# Mutating a minibinder against a Rhodococcus cation transporter

The target was a cation transporter from Rhodococcus, possibly a single domain of it.

Target sequence: MTRLLPLTDTASGCRCGSHPTEPTGPSSEDPRMNTQAFPVVGMTCGHCAGAVTEELRALPGVEDVHVELVAGGVSTVTVTSVDGIDDEAVATALDEAGDYRLAPQ

Starting binder sequence: SPSPEEAAEEVFDELTRRVAADPEGLEKHLDEMKERVAKAVGGDKKALHKAHSKFGKRLQALGIDVAKYRAAFDDFMDAVLALS

Predicted starting complex, target first:
């Protein structure tokens, strides 16, 4: 049976043969990635979450979007961006995606 | 002729009426109406999502536990998009 190896270094676990070219995040002093959580109502399924994700990812500076879907309730939309995004930009993107709204706080 | 948003809203209005009259048949009603929804939106995904989100709010107002039907809504949207 084939072993499932998470690694594959050329020398039995030695790191001399490895070339890590994927930094796990920004390491420069400027700019920092910002993570913001937005409460959103109006989502009922994964397609709703997908539409919201697509519109938010289209905003300038957005690197990642994650939706913790609570169908029929308040879902949490987490946006990772270079300089942050304001509530007006989010509300506009939600409206472009569908009848989704920031929850009143 | 009506816009995709208006056409979708009209079809979702009929779907809402069927569900209101027979809430336990929700999955059946979704399946029966999927082709009409697909024709109404004509591939306009924005119109589809806008009409679908309004439909979800209407179901909640009827006392339907939309969280229970999350998978059914995903299957419905998959089918509508595949038909479009």

All structures and changes in binding described here were computed by a predictive model rather than measured.

## Design 1: Q60T+R70L+D74T

Applied to the starting binder, Q60T+R70L+D74T was predicted to be severely damaging. Binder Gln60 had hydrogen-bonded to the backbone of target Gly72, Arg70 had lain against target Cys45, Leu69 and Ala71, and Asp74 had bonded to the target backbone at Gly46 and His47. The mutant could not be placed reliably on the target, so no single mutation could be blamed.

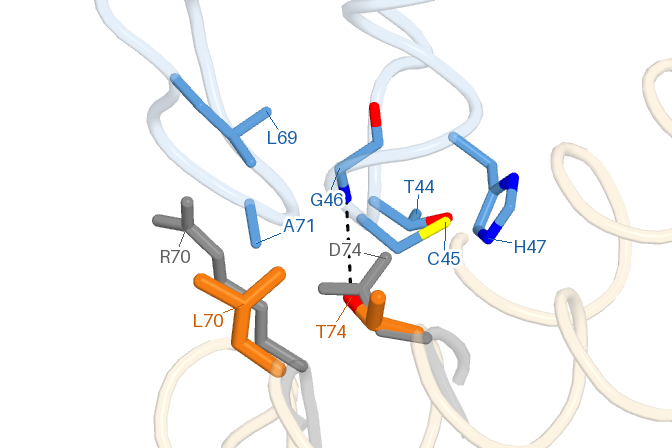
R70L and D74T, with old side chains in gray, new ones in orange, and target residues including Cys45, His47 and Leu69 in blue. The close-ups each come from a single predicted structure, whose polar contacts are dashed; the text counts only contacts that most of the models share.

## Design 2: K54H+A67F+R70Y

K54H+A67F+R70Y was expected to reduce affinity greatly relative to the starting binder, still the running best. Binder Lys54 had touched target Asp99, while Ala67 and Arg70 both met target Ala71. Aromatic rings at these neighboring sites may have crowded the target loop, but no dependable complex emerged to confirm this.

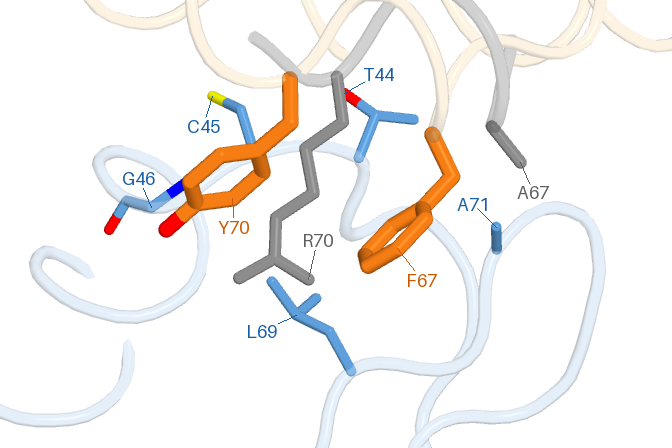
R70Y and A67F with target Cys45, Leu69 and Ala71.

## Design 3: H49R+D74E

A large reduction in affinity was predicted for H49R+D74E. In binder helix 3, Arg49 kept the histidine's contact with target Ala51 and formed a salt bridge to target Glu54, but left target His47. In helix 4, the longer Glu74 retained only the backbone hydrogen bond to target Gly46. The new charge pair apparently did not compensate for the packing lost around target Cys45 and His47.

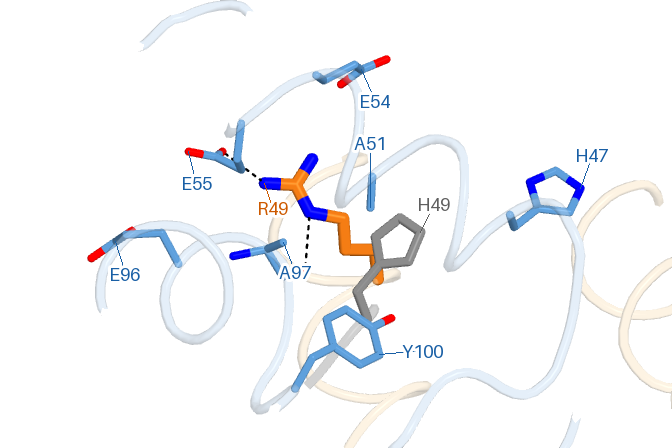
H49R with target His47, Ala51 and Glu54.

## Design 4: K50R+D74E

K50R+D74E was predicted to be damaging, although both mutations preserved charge. Binder Arg50 hydrogen-bonded to the target backbone at Glu96 as well as Asp95. Binder Glu74 still met target Cys45 and Gly46 but again lost target His47. As in design 3, binder Lys57 came near the like charge of target Arg101, another possible cost.

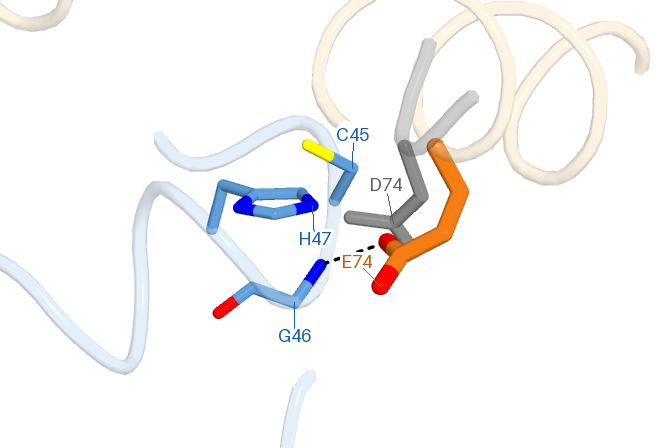
D74E with target Cys45, Gly46 and His47.

## Design 5: R70M+A71D

R70M+A71D was expected to enhance affinity, and it replaced the starting binder as the running best. In helix 4, Met70 rested against target Cys45, Leu69 and Ala71, just as arginine had. A flexible, uncharged side chain plausibly suited that nonpolar patch better. Binder position 71 made no lasting target contact as either alanine or aspartate, although an indirect contribution could not be excluded. Elsewhere, binder Lys50 lost its hydrogen bond to the backbone of target Asp95.

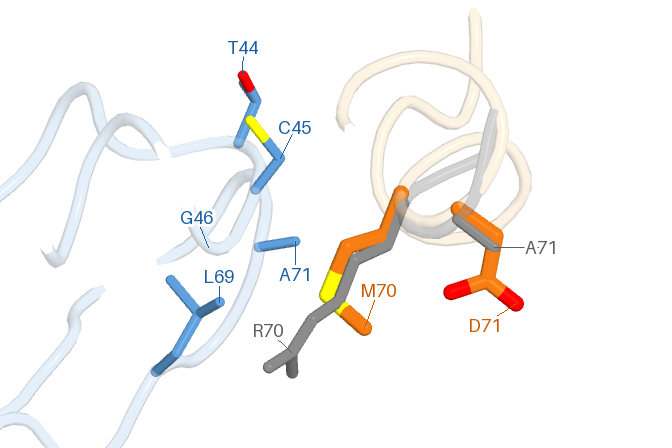
Binder mutations R70M and A71D with target Cys45, Leu69 and Ala71.

## Design 6: S53A+D74N

Added to design 5, S53A+D74N was predicted to be highly damaging. Without the serine hydroxyl, binder Ala53 lost a backbone hydrogen bond and packing with target Asp99, keeping only target Tyr100. Binder Asn74 held target Cys45 and Gly46 but not His47. Contacts thus thinned on both binder helices, and either loss could have mattered.

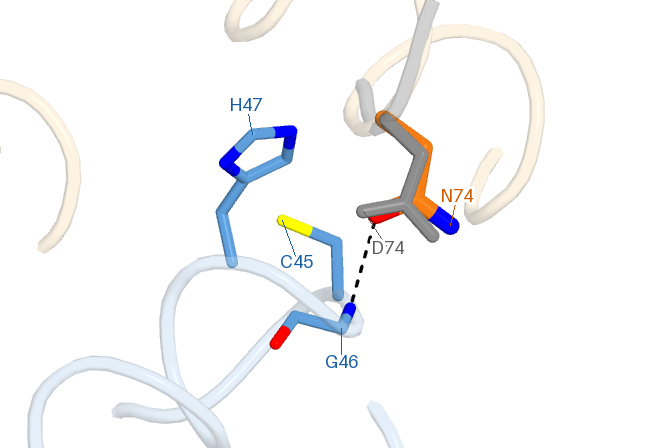
D74N with target Cys45, Gly46 and His47.

## Design 7: K57R+D74M

Predicted affinity fell sharply with K57R+D74M. Binder Arg57 preserved the salt bridge to target Asp99 but lay near positively charged target Arg101. Binder Met74 covered target Cys45, Gly46 and His47 without aspartate's hydrogen bonds, and neighboring Phe73 parted from target Thr44 and Cys45. The longer side chain may have displaced this stretch of the target.

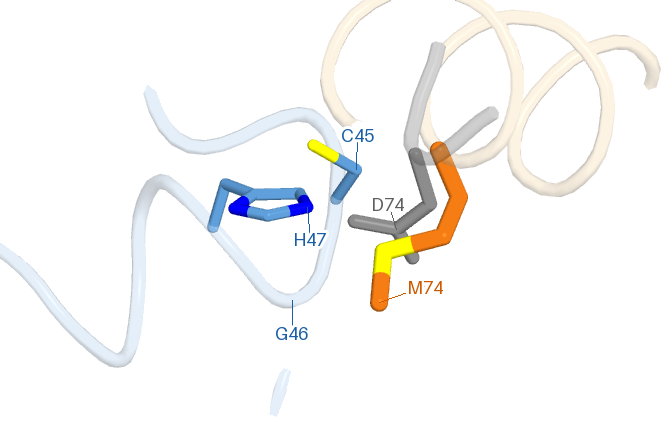
D74M beside target Cys45, Gly46 and His47.

## Design 8: H52K+Q60L+M77H

H52K+Q60L+M77H was expected to reduce affinity. Binder position 52 only grazed the region around target Cys45 before and after, and His77 met target His47 as methionine had. Binder Leu60 stayed against target Gly72 but lacked the amide that had bonded to its backbone. That loss was a possible cause, although contacts gained elsewhere left the explanation uncertain.

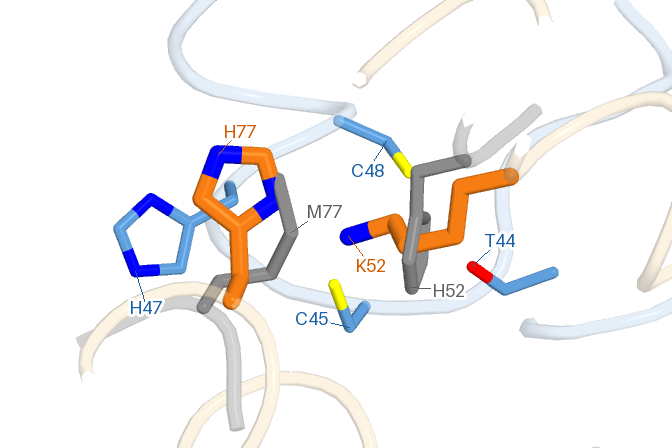
H52K and M77H with target Thr44, Cys45, His47 and Cys48.

## Design 9: S53K+M77L

The pair S53K+M77L was predicted to be very damaging. Binder Lys53 reached target Gly42 and formed a salt bridge with target Asp99, while binder Lys54 and Lys57 lost their contacts with that aspartate. The added lysine therefore seemed to compete with its neighbors for the same partner. Binder Leu77 preserved the packing against target His47.

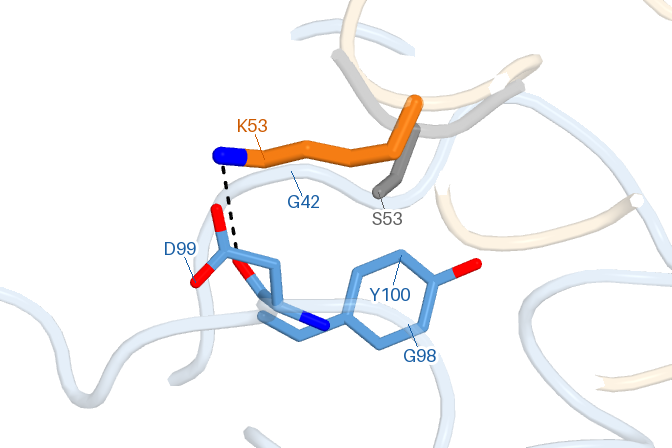
S53K with target Gly42, Asp99 and Tyr100.

## Design 10: H49Y+V66Q+D74F

H49Y+V66Q+D74F was expected to reduce affinity substantially. In the running best, His49 met target His47 and Ala51, Val66 touched target Thr44, and Asp74 bonded to the target backbone. Larger rings on either side of target His47 may have fitted poorly, but the modelled complex was too uncertain to tell.

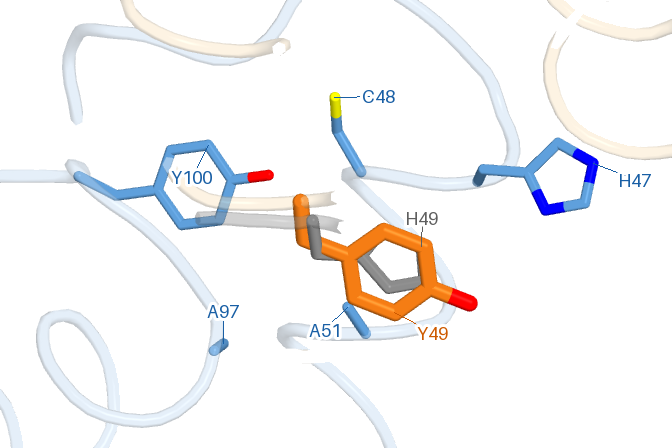
H49Y with target His47, Ala51 and Tyr100.

## Design 11: K50H+A67W

A steep loss of affinity was predicted for K50H+A67W. Binder Lys50 had lain along target Glu96 and Gly98; histidine kept only the latter and bonded to the backbone of target Asp95. Binder Trp67 still touched target Ala71, but Met70 lost that contact and Gln60 lost its hydrogen bond to target Gly72. This suggested that the bulky indole held the target loop away from its other partners.

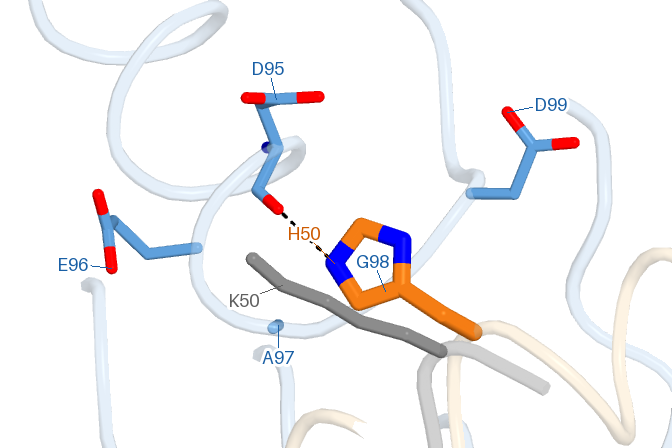
K50H with target Asp95, Glu96 and Gly98.

## Design 12: S53T+D74S+L81K

S53T+D74S+L81K was expected to enhance affinity greatly over design 5 and became the running best. Binder Thr53 stayed against target Asp99 and Tyr100, while its backbone hydrogen bond partner shifted from target Asp99 to Gly98. Binder Leu81 had only brushed target His47, whereas Lys81 lay against it and hydrogen-bonded to it.

There were losses too. Binder Ser74 kept only the contact with target Cys45, and target Asp99 parted from binder Lys54 and Lys57 while nearing the like charge of binder Glu5. Neither the hydrogen bonds of Asp74 nor the salt bridge of Lys57 was therefore indispensable. Lys81 may have taken over the hold on target His47, but the mutations were not tested separately.

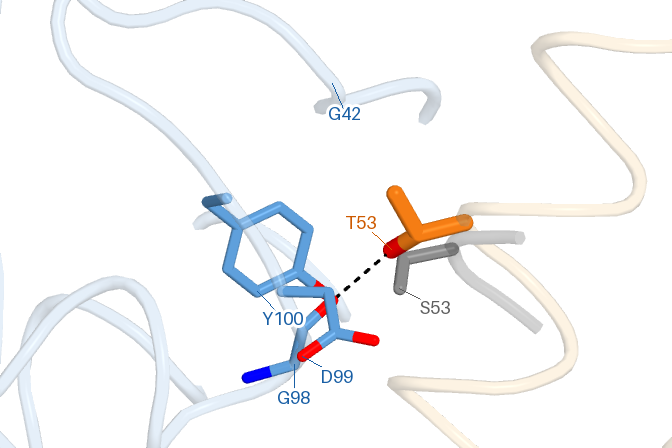
S53T with target Gly98, Asp99 and Tyr100.

## Design 13: H49T+T53W+F73W

Built on design 12, H49T+T53W+F73W was predicted to be severely damaging. Binder His49 had hydrogen-bonded to target Tyr100, Thr53 had sat against the same residue, and Phe73 had covered target Thr44 and Cys45. No credible binding arrangement was found. Threonine may have been too short at position 49, or the tryptophans too large.

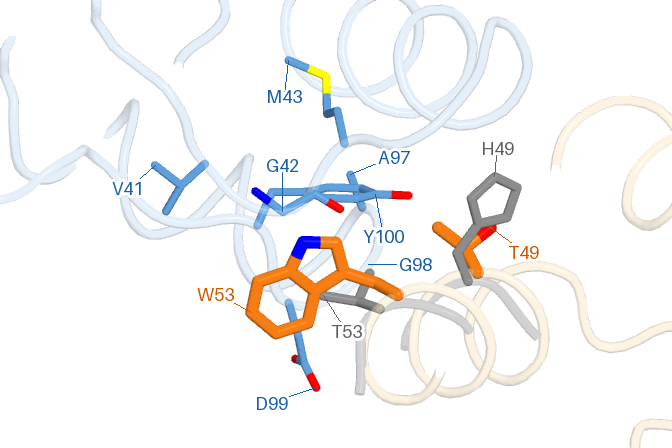
T53W and H49T overlaid on the earlier design's pose, with target Gly42, Gly98, Asp99 and Tyr100.

## Design 14: K50V+V66S+K81F

K50V+V66S+K81F was expected to reduce affinity sharply. Binder Lys50 had stretched along target Glu96, Gly98 and Asp99, and Val66 had touched target Gly72. Valine lacked lysine's reach and charge beside that acidic segment, and the Phe81 ring could not reproduce the hydrogen bond to target His47. These explanations remained tentative because the mutant's placement was unresolved.

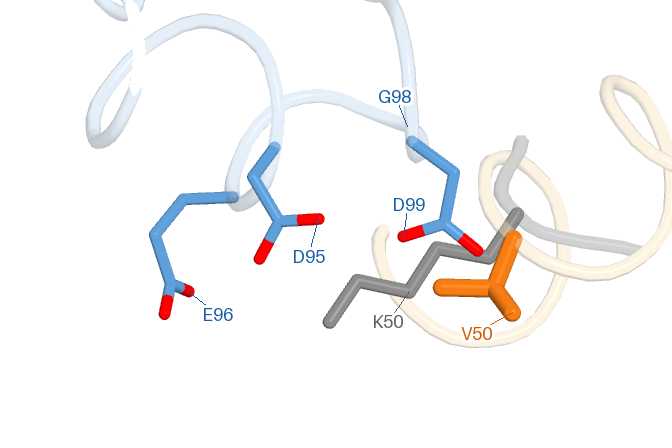
K50V overlaid on the earlier design's pose, with target Glu96, Gly98 and Asp99.

## Design 15: H49T+A67W+M70V

Predicted affinity dropped far below the running best with H49T+A67W+M70V. The mutations shortened the binder side chains facing target Tyr100 and Leu69, and enlarged the alanine facing target Ala71. The new contacts could not be trusted. H49T and A67W had each appeared in an earlier unfavorable design, though never alone.

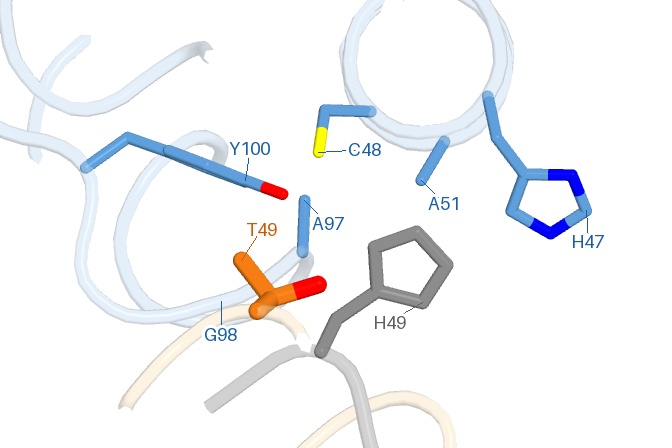
H49T with target His47, Ala51 and Tyr100.

## Design 16: K46H+F73K

K46H+F73K was predicted to be highly damaging. Binder Lys46 had formed salt bridges with target Glu55 and Glu96, which a shorter, mostly neutral histidine would struggle to maintain. F73K put a charge where a ring had rested on target Thr44 and Cys45. Without a well-defined complex, either remained a plausible cause.

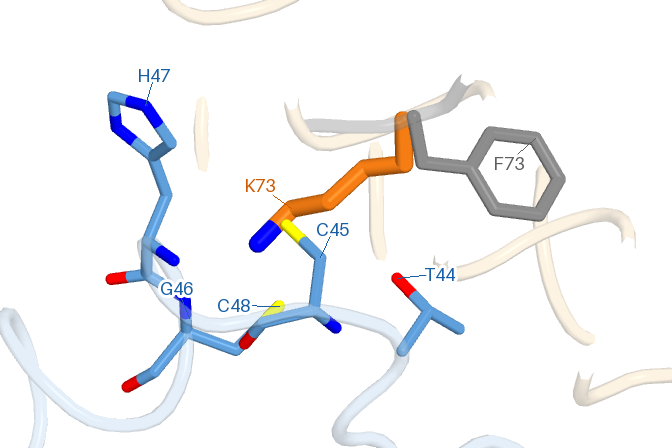
F73K overlaid on the earlier design's pose, with target Thr44 and Cys45.

## Design 17: S74H+D78S

A large reduction in affinity was expected from S74H+D78S. Binder Ser74 had fitted against target Cys45, and Asp78 had hydrogen-bonded to target His47. Histidine might have crowded the first site and serine fallen short at the second, but the prediction settled on no reliable geometry.

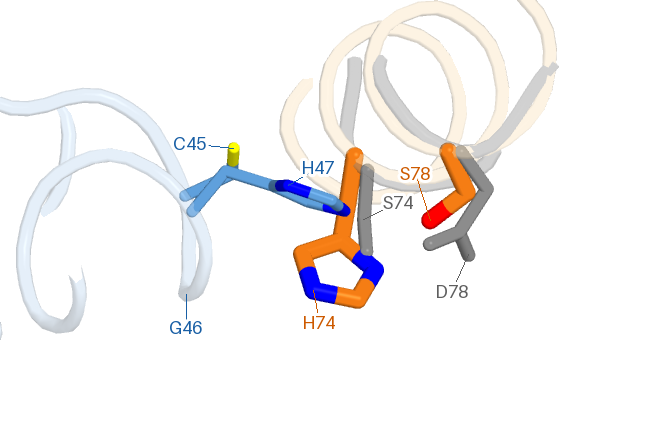
S74H and D78S overlaid on the earlier design's pose, with target Cys45, Gly46 and His47.

## Design 18: H49R+M70R

H49R+M70R was predicted to be strongly damaging. It removed the binder histidine that met target His47, Ala51 and Tyr100, and returned a charge to the patch around target Leu69. The mutant's position on the target was uncertain, but the outcome was consistent with designs 3 and 5.

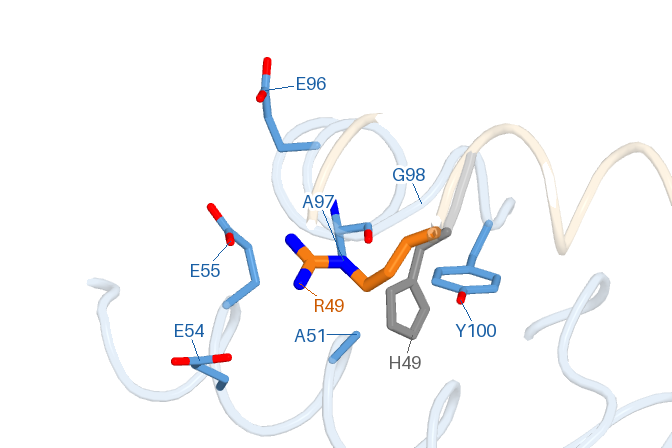
H49R overlaid on the earlier design's pose, with target Ala51, Glu54 and Tyr100.

## The overall best design

Design 12 was the overall best. It carried S53T+R70M+A71D+D74S+L81K and was expected to have much higher affinity than the starting binder.

Final binder sequence: SPSPEEAAEEVFDELTRRVAADPEGLEKHLDEMKERVAKAVGGDKKALHKAHTKFGKRLQALGIDVAKYMDAFSDFMDAVKALS

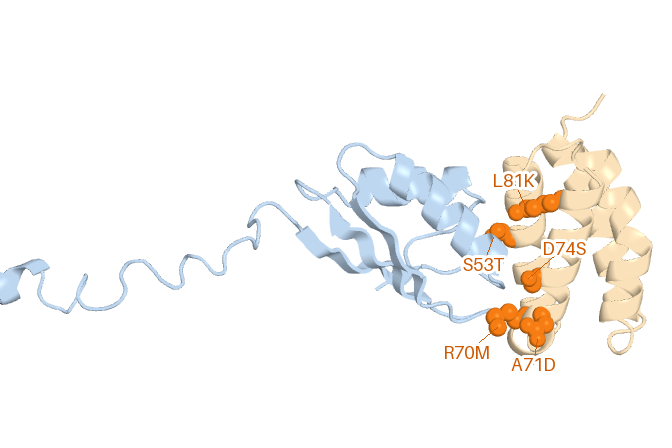
The final complex, with the target in pale blue, the binder in pale orange and side chains that differ from the start as orange spheres.

## What this target wants from a binder

The predictions favored an interface carried by binder helices 3 and 4. On helix 3, they favored lysines at positions 46 and 50 facing the acidic surface around target Glu96, and histidine at 49 among target His47, Ala51 and Tyr100. A small hydroxyl-bearing residue at 53 and glutamine at 60 supplied hydrogen bonds to the backbones of target loops.

On helix 4, the preferred design presented nonpolar Val66, Ala67, Met70 and Phe73 to the loops around target Cys45 and Ala71. It combined a small serine at 74 with Met77, Asp78 and Lys81, which engaged target His47 through packing and hydrogen bonds.

The predictions disfavored designs with aromatic bulk at binder position 67, long or bulky residues at 53 or 74, or replacements for His49. Even threonine and asparagine at 74 appeared only in unfavorable designs, and new salt bridges brought no predicted gain when other contacts were lost. Because every design combined mutations, these preferences were better supported as combinations than as rules for single residues.